Minibinder edits against a Bacillaceae PepSY domain-containing protein

The surface that the binder covered on its target, a PepSY domain-containing protein from Bacillaceae, was mostly β-sheet: an exposed strand edge, aromatic and aliphatic side chains beside it, and charged residues around the rim. All structures and binding outcomes here were computed, and none was measured in the laboratory.

Target sequence: MKWGRFLLGMAAGALGGYLLFKRTQDRPLRPEKIIETLKKQYKEQMTIVGSWIYVEPRTEEMEGVQYRIYQCGLTGLVDGKPHHFEFKVDADTGHVLQVEN

Starting binder, 93 residues: SAREKFEELIELMKSTLENFDLSPEQRQGIENLIEIIQIAYSEYERRGDGLIFDLEPLAKLAEKMHKEMPGIMGEIFPMMMEFIEELKAVAAQ

This is the structural model for those sequences.
């Protein structure tokens, strides 16, 4: 079982209703907002002991689509042991696009 | 520097694991701190000035451990606080 696939499934359901994004908006969400939302999403699955986010979004192509993303991470206790998870989050919508561990 | 504080903190925690008679729970707690600190420093080293950290939960964990086992945590606790403050300075820009 891959932890990244498991966490990605949970993230997709939590962020699907973000309507603040108007399609014509070309300013990215603030990184502080991104990491706060991510922590709220995952706090039921782990005891978060730390988090980080790179403040500058970057462009990345995924499956032929060009995204503006934030790279960020959570460190949490899962079954009493530390696990680190890295996320790529769409800077314009707040959707989690990729999770690695 | 953050590197010096990281290295001193890791050395102190590893020395504690070797030199104290720890219960399994106490040993796991210290080992967890080592791993968490290594993860945090690795991310700082990659992107020291473009990163926002939130390490307040780690500070709370260390404080709880210090209250529960003050002799074992000893100098680890204040050294952890110094390390956390050093990493937070990057986010203050």
């Amino acid at each position: 079982m891959k932890w990244g696939r498991f966490l990605l499934g949970m993230a997709a359901g939590a962020l699907g209703g973000y309507l603040l994004f108007k399609r014509t908006q070309d300013r990215p969400l603030r990184p502080e907002k991104i990491i706060e939302t991510l922590k709220k999403q995952y706090k039921e699955q782990m005891t978060i002991v730390g988090s980080w986010i790179y403040v500058e979004p970057r462009t990345e192509e995924m499956e032929g689509v060009q995204y503006r993303i934030y790279q960020c991470g959570l460190t949490g206790l899962v079954d009493g042991k530390p696990h680190h998870f890295e996320f790529k989050v769409d800077a314009d919508t707040g959707h989690v696009l990729q999770v690695e561990n | 520097s953050a590197r010096e504080k990281f290295e001193e903190l890791i050395e102190l925690m590893k020395s504690t694991l070797e030199n104290f008679d720890l219960s399994p729970e106490q040993r796991q707690g210290i080992e967890n701190l080592i791993e968490i600190i290594q993860i945090a420093y690795s991310e700082y080293e990659r992107r020291g000035d473009g990163l926002i950290f939130d390490l307040e939960p780690l500070a709370k964990l260390a404080e709880k451990m210090h209250k529960e086992m003050p002799g074992i945590m000893g100098e680890i606790f204040p050294m952890m606080m110094e390390f956390i403050e050093e990493l937070k300075a990057v986010a203050a820009q």

The binder laid a short strand along that edge, with backbone hydrogen bonds joining its Gly50, Ile52, Asp54 and Leu58 to target Val55, Ile53, Ser51 and Val49, respectively. Its second helix lay across the sheet, from target Pro82 to Trp52 and Tyr54. Each mutant was made from, and compared with, the best design so far, called the template.

1. The Gly50→Trp/Leu51→Glu mutant looked, in the prediction, like a far worse binder than the starting template. Tryptophan in the binder's loop leaned on target Tyr54 but lost glycine's backbone bond to target Val55. On the binder's strand, leucine had rested against target Trp52, Ile53 and Tyr54, whereas glutamate only grazed Ile53 and Val55. Either loss could have mattered, and a new contact between binder Ile39 and target Thr75 did not compensate.

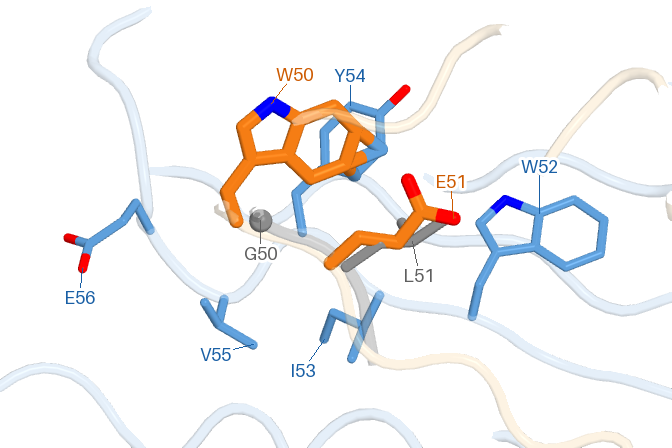
Gly50→Trp/Leu51→Glu, with old side chains in gray, new ones in orange and target Trp52 through Glu56 in blue. In every panel, a dashed line is a polar contact in that particular model; the description keeps to bonds found in a majority of the models.

2. With Ile39→Arg/Arg47→Ile, the binder was expected to bind more tightly. On its second helix, Arg39 kept the contact with target His84 and added a salt bridge to Glu86, while Ile47 touched both target Trp52 and Tyr54, where arginine had reached only Tyr54. Binder Gln28 also met target Lys81 and binder Glu35 hydrogen-bonded to target His84, although binder Leu51 left target Tyr54. Both edits plausibly suited their surroundings, but neither was tested alone. This mutant became the template.

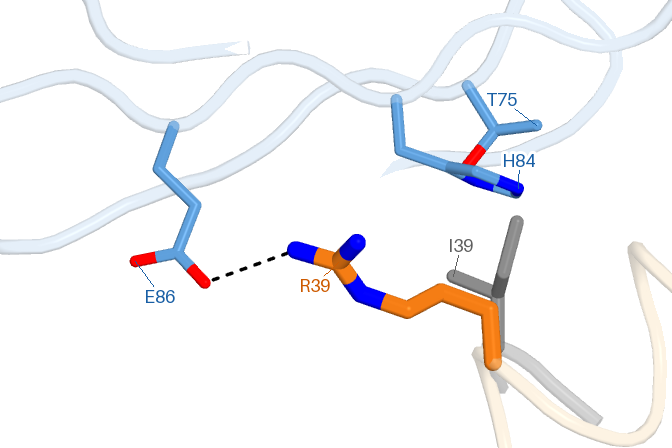
Ile39→Arg beside target Thr75, His84 and Glu86.

3. Once Leu58→Gln was made, predicted binding was far poorer. Leucine, in the binder's third helix, had bonded backbone to backbone with target Val49, and glutamine still hydrogen-bonded to that residue's backbone. The contacts therefore explained little; a polar side chain may have disturbed the binder's own hydrophobic packing.

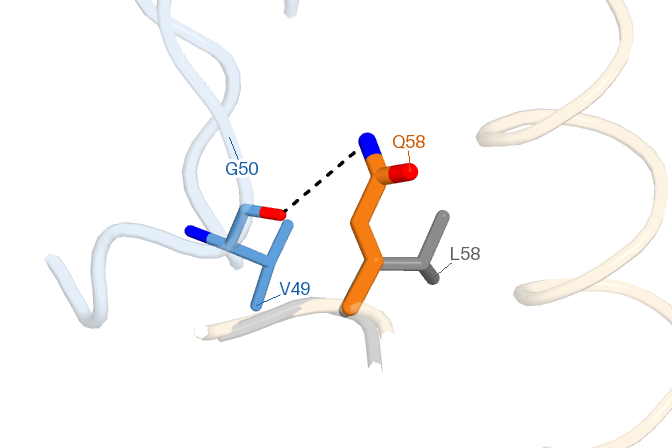
Leu58→Gln beside target Val49 and Gly50.

4. The Glu43→Tyr/Leu51→Phe mutant, modelled against the target, showed a loss in affinity. Binder Tyr43 stayed against target Trp52 and replaced a like-charge approach to target Glu86 with a hydrogen bond. Binder Phe51 kept leucine's contact with target Trp52 and added Tyr54. These apparently helpful contacts did not account for the result.

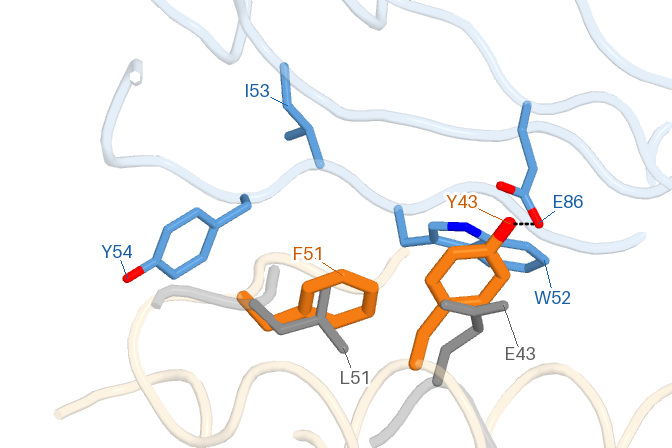
Glu43→Tyr/Leu51→Phe with target Trp52, Ile53, Tyr54 and Glu86.

5. The Asn32→Glu/Asp54→Gln form was predicted to grip the target much less tightly. In the template, binder Asn32 had hydrogen-bonded to the backbone of target Gly80 and touched Pro82, while binder Asp54 had formed a salt bridge with target Lys39. The mutant could not be placed reliably on the target, so its contacts were unknown and neither edit could be singled out.

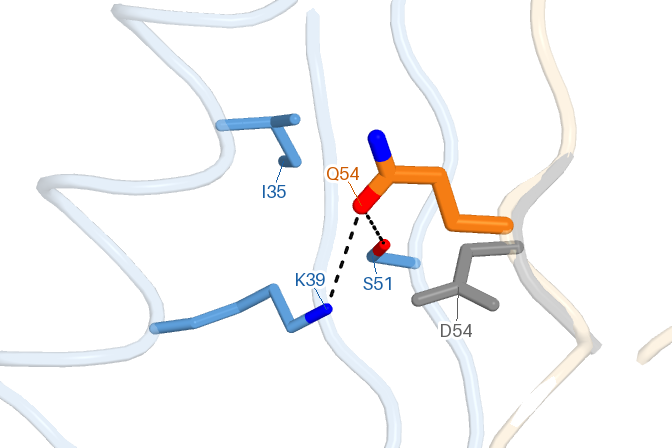
Asp54→Gln with target Ile35, Lys39 and Ser51.

6. Asp54→Tyr against the template was a tie in predicted binding. Tyrosine on the binder's strand gave up the salt bridge to target Lys39, but lay against target Ile35 and Ser51 and preserved the backbone bond to Ser51. The salt bridge thus seemed replaceable, perhaps because the ring's packing made up for it. The template kept its aspartate.

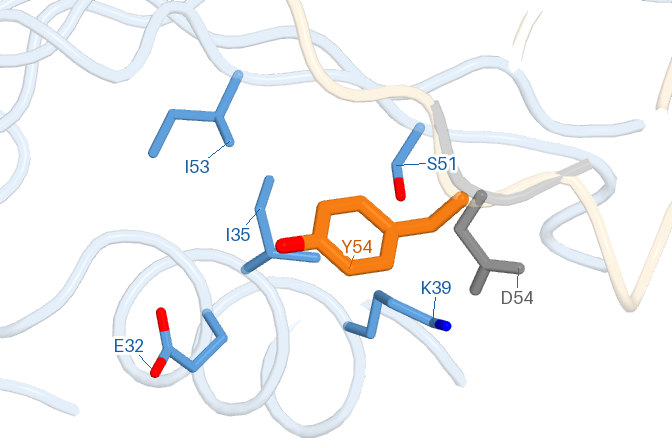
Asp54→Tyr among target Glu32, Ile35, Lys39, Ser51 and Ile53.

7. The Glu35→His/Asp54→Val mutant looked like a much weaker binder than the template when modelled. Binder Glu35 had touched target Pro82 and hydrogen-bonded to His84, and binder Asp54 had engaged target Lys39 and Ser51. No dependable arrangement of the complex emerged to show what replaced them. Since tyrosine had been tolerated at binder position 54, the missing salt bridge was probably not the whole explanation.

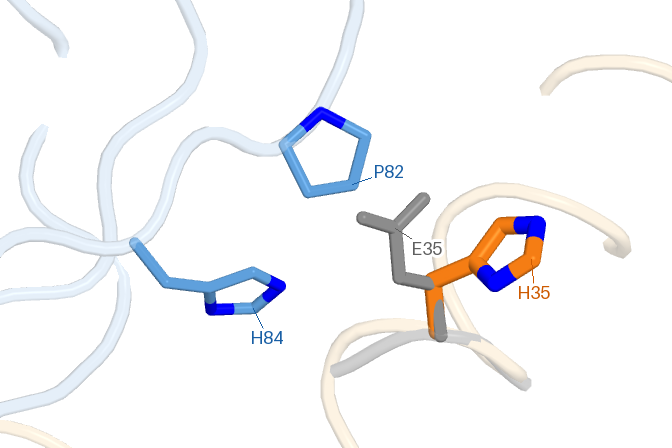
Glu35→His, laid onto the template's pose, near target Pro82 and His84.

8. With Gly50→Val, the binder was expected to bind less tightly. The loop's backbone bond to target Val55 survived, although distant binder Gln28 lost touch with target Lys81. Glycine can adopt backbone angles that are costly for other residues, especially β-branched ones such as valine, so strain in the loop was a plausible cause.

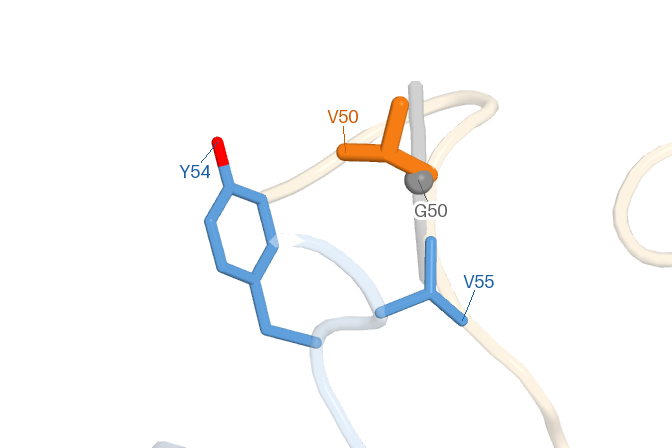
Gly50→Val next to target Tyr54 and Val55.

9. When Gly50→Met was made, computed binding was poorer. Methionine retained the backbone bond to target Val55 and added contacts with target Tyr54, Val55 and Glu56. That a flexible, unbranched side chain also fell short suggested that the binder's loop benefited more from glycine's backbone freedom than from extra contact.

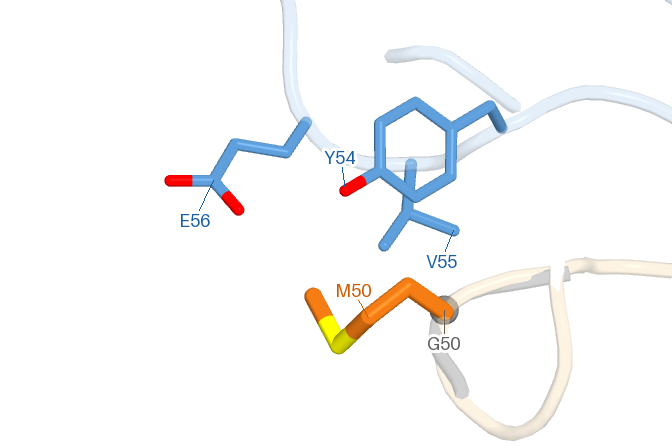
Gly50→Met next to target Tyr54, Val55 and Glu56.

10. The Leu51→Glu mutant showed a loss in predicted affinity. Glutamate touched target Tyr54 in place of Trp52, and binder Ile47 also came away from that tryptophan. A charged group was probably a poor substitute for hydrocarbon beside these rings. The loss was smaller than in mutant 1, hinting that the loop tryptophan had added harm there, although the templates differed.

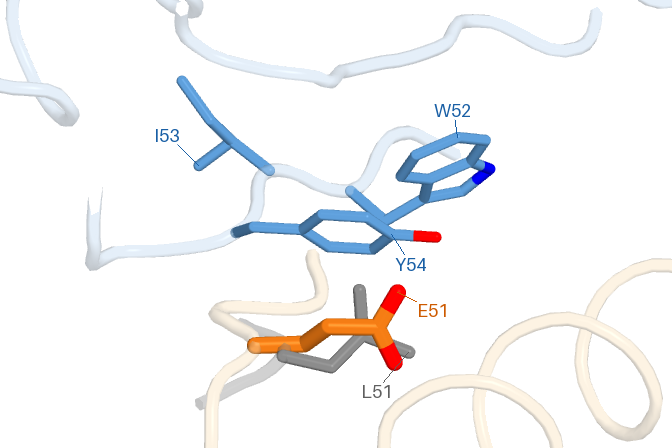
Leu51→Glu with target Trp52, Ile53 and Tyr54.

11. The Leu51→Ile form was predicted to hold the target more tightly. Isoleucine sat against target Trp52 just as leucine had, so the contacts did not reveal why. β-branched residues generally favor strands, and isoleucine may have steadied the binder's strand while keeping the position compact and nonpolar. This mutant became the template.

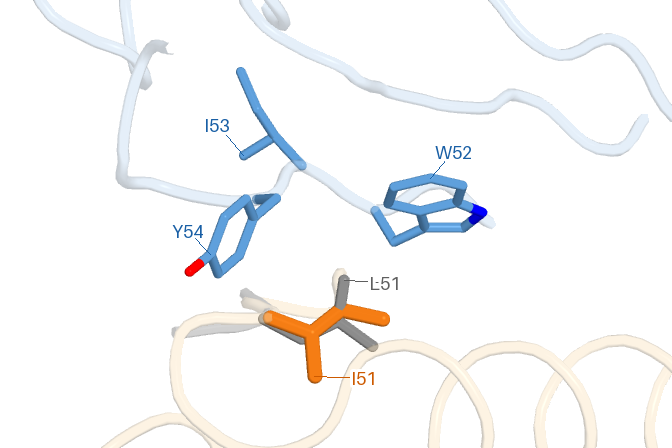
Leu51→Ile with target Trp52, Ile53 and Tyr54.

12. For Ile51→Phe/Pro57→Phe against the template, the predicted advantage lay heavily with the template. Binder Ile51 had rested on target Trp52, and binder Pro57, in the third helix, on target Val49. The mutant's position on the target was too uncertain to read contacts from. Either ring might have crowded the interface, or losing proline might have altered the helix.

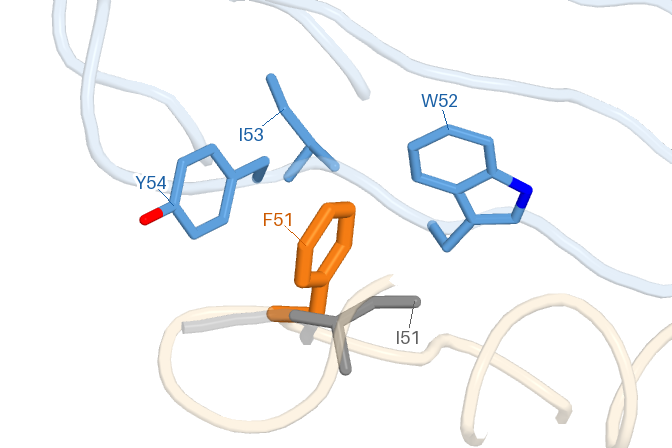
Ile51→Phe near target Trp52, Ile53 and Tyr54.

13. The Arg46→Trp/Asp49→Met mutant looked, by computation, like a far worse binder than the template. Binder Arg46 had formed a salt bridge with target Glu86, whereas tryptophan found no lasting partner. Methionine in the binder's loop only brushed target Tyr54, as aspartate had. Binder Ile52 gained contacts with target Glu32 and Ile53, which left the lost salt bridge as the likeliest cause, though it was not isolated.

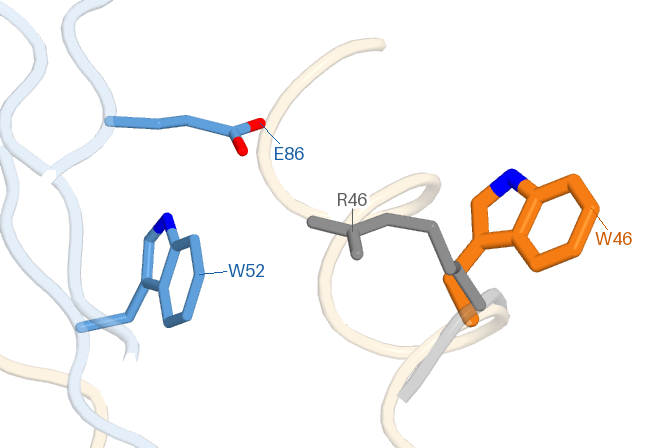
Arg46→Trp near target Trp52 and Glu86.

14. With Phe53→His/Asp54→Thr, the binder was expected to bind less tightly. Binder His53 still met target Trp52, and binder Thr54 kept the backbone bond to target Ser51 but lacked the salt bridge to Lys39. A smaller, more polar ring may have covered the tryptophan less well, and threonine supplied none of the packing that tyrosine had in mutant 6. The two effects could not be separated.

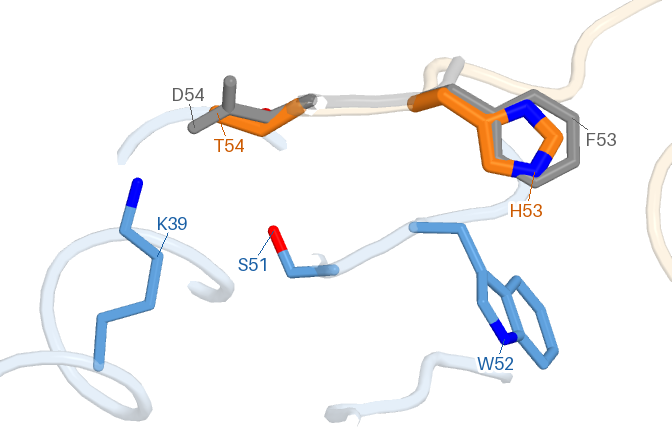
Phe53→His/Asp54→Thr with target Lys39, Ser51 and Trp52.

15. Once Glu43→Ile/Asp49→Thr was made, predicted binding was better. Binder Ile43 kept the contact with target Trp52 and removed a negative charge from beside target Glu86. Binder Thr49, like aspartate, only skimmed target Tyr54, and binder Ile52 gained contact with target Glu32. Relief of repulsion may have helped, but tyrosine had removed the same charge in mutant 4 without a net gain, so side-chain shape or the accompanying edits probably mattered too. Both edits entered the template.

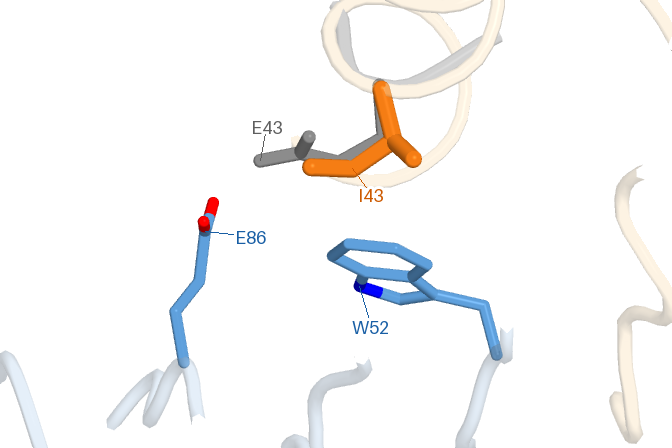
Glu43→Ile beside target Trp52 and Glu86.

16. The Gly50→Leu/Ile51→Trp mutant showed a large loss in computed affinity. Binder Leu50 kept the backbone bond to target Val55 and pressed against Tyr54 and Val55. Binder Trp51 spread over target Trp52, Ile53 and Tyr54, where isoleucine had met only Trp52. Binder Ile52 gained contact with target Ile53, but binder Ile47 lost target Trp52. Loop strain and crowding by the large ring were both possible causes.

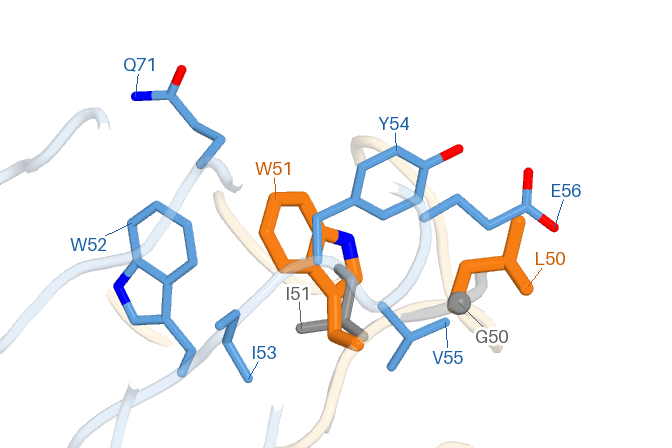
Gly50→Leu/Ile51→Trp with target Trp52 through Glu56 and Gln71.

The best design overall was mutant 15, which carried Ile39→Arg/Glu43→Ile/Arg47→Ile/Asp49→Thr/Leu51→Ile. It was predicted to bind far better than the start, and its interface was modelled with confidence.

Final binder: SAREKFEELIELMKSTLENFDLSPEQRQGIENLIEIIQRAYSIYERIGTGIIFDLEPLAKLAEKMHKEMPGIMGEIFPMMMEFIEELKAVAAQ

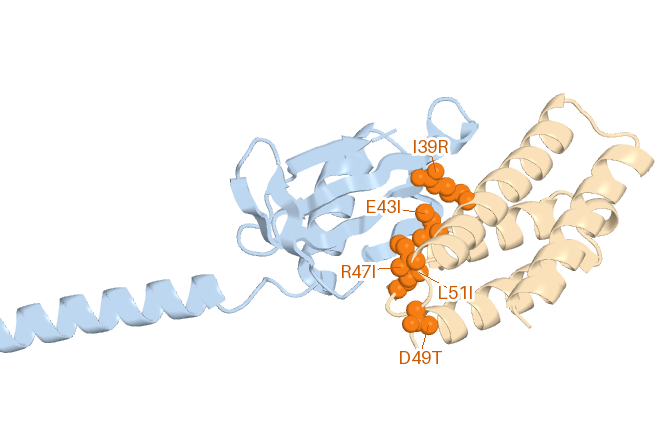
The whole final complex, with the target in pale blue, the binder in pale orange and the side chains that differ from the start as orange spheres.

The predictions favored a binder that paired its backbone with the target's strand edge from Val49 to Val55 and surrounded target Trp52 with nonpolar side chains: isoleucine at binder positions 43, 47 and 51, and phenylalanine at 53. Near target Glu86 they favored positive charge, from binder Arg39 and Arg46, with no acid at 43. Of the retained edits, only Leu51→Ile was tested alone. Binder Asn32, Glu35 and Ile36 covered target Pro82, and binder Pro57 covered target Val49, though their individual needs remained unresolved. Binder position 54 accepted either a salt-bridging aspartate or a tyrosine lying against the target.

The clearest things to avoid in the binder were replacing Gly50, placing an acid at 51 and exchanging Leu58 for polar glutamine. Aromatic rings at 51 also fared poorly, though always alongside another edit. Around target Trp52 and Tyr54, larger side chains repeatedly added contacts while predicted binding fell, so a compact fit appeared to matter more than the amount of surface touched.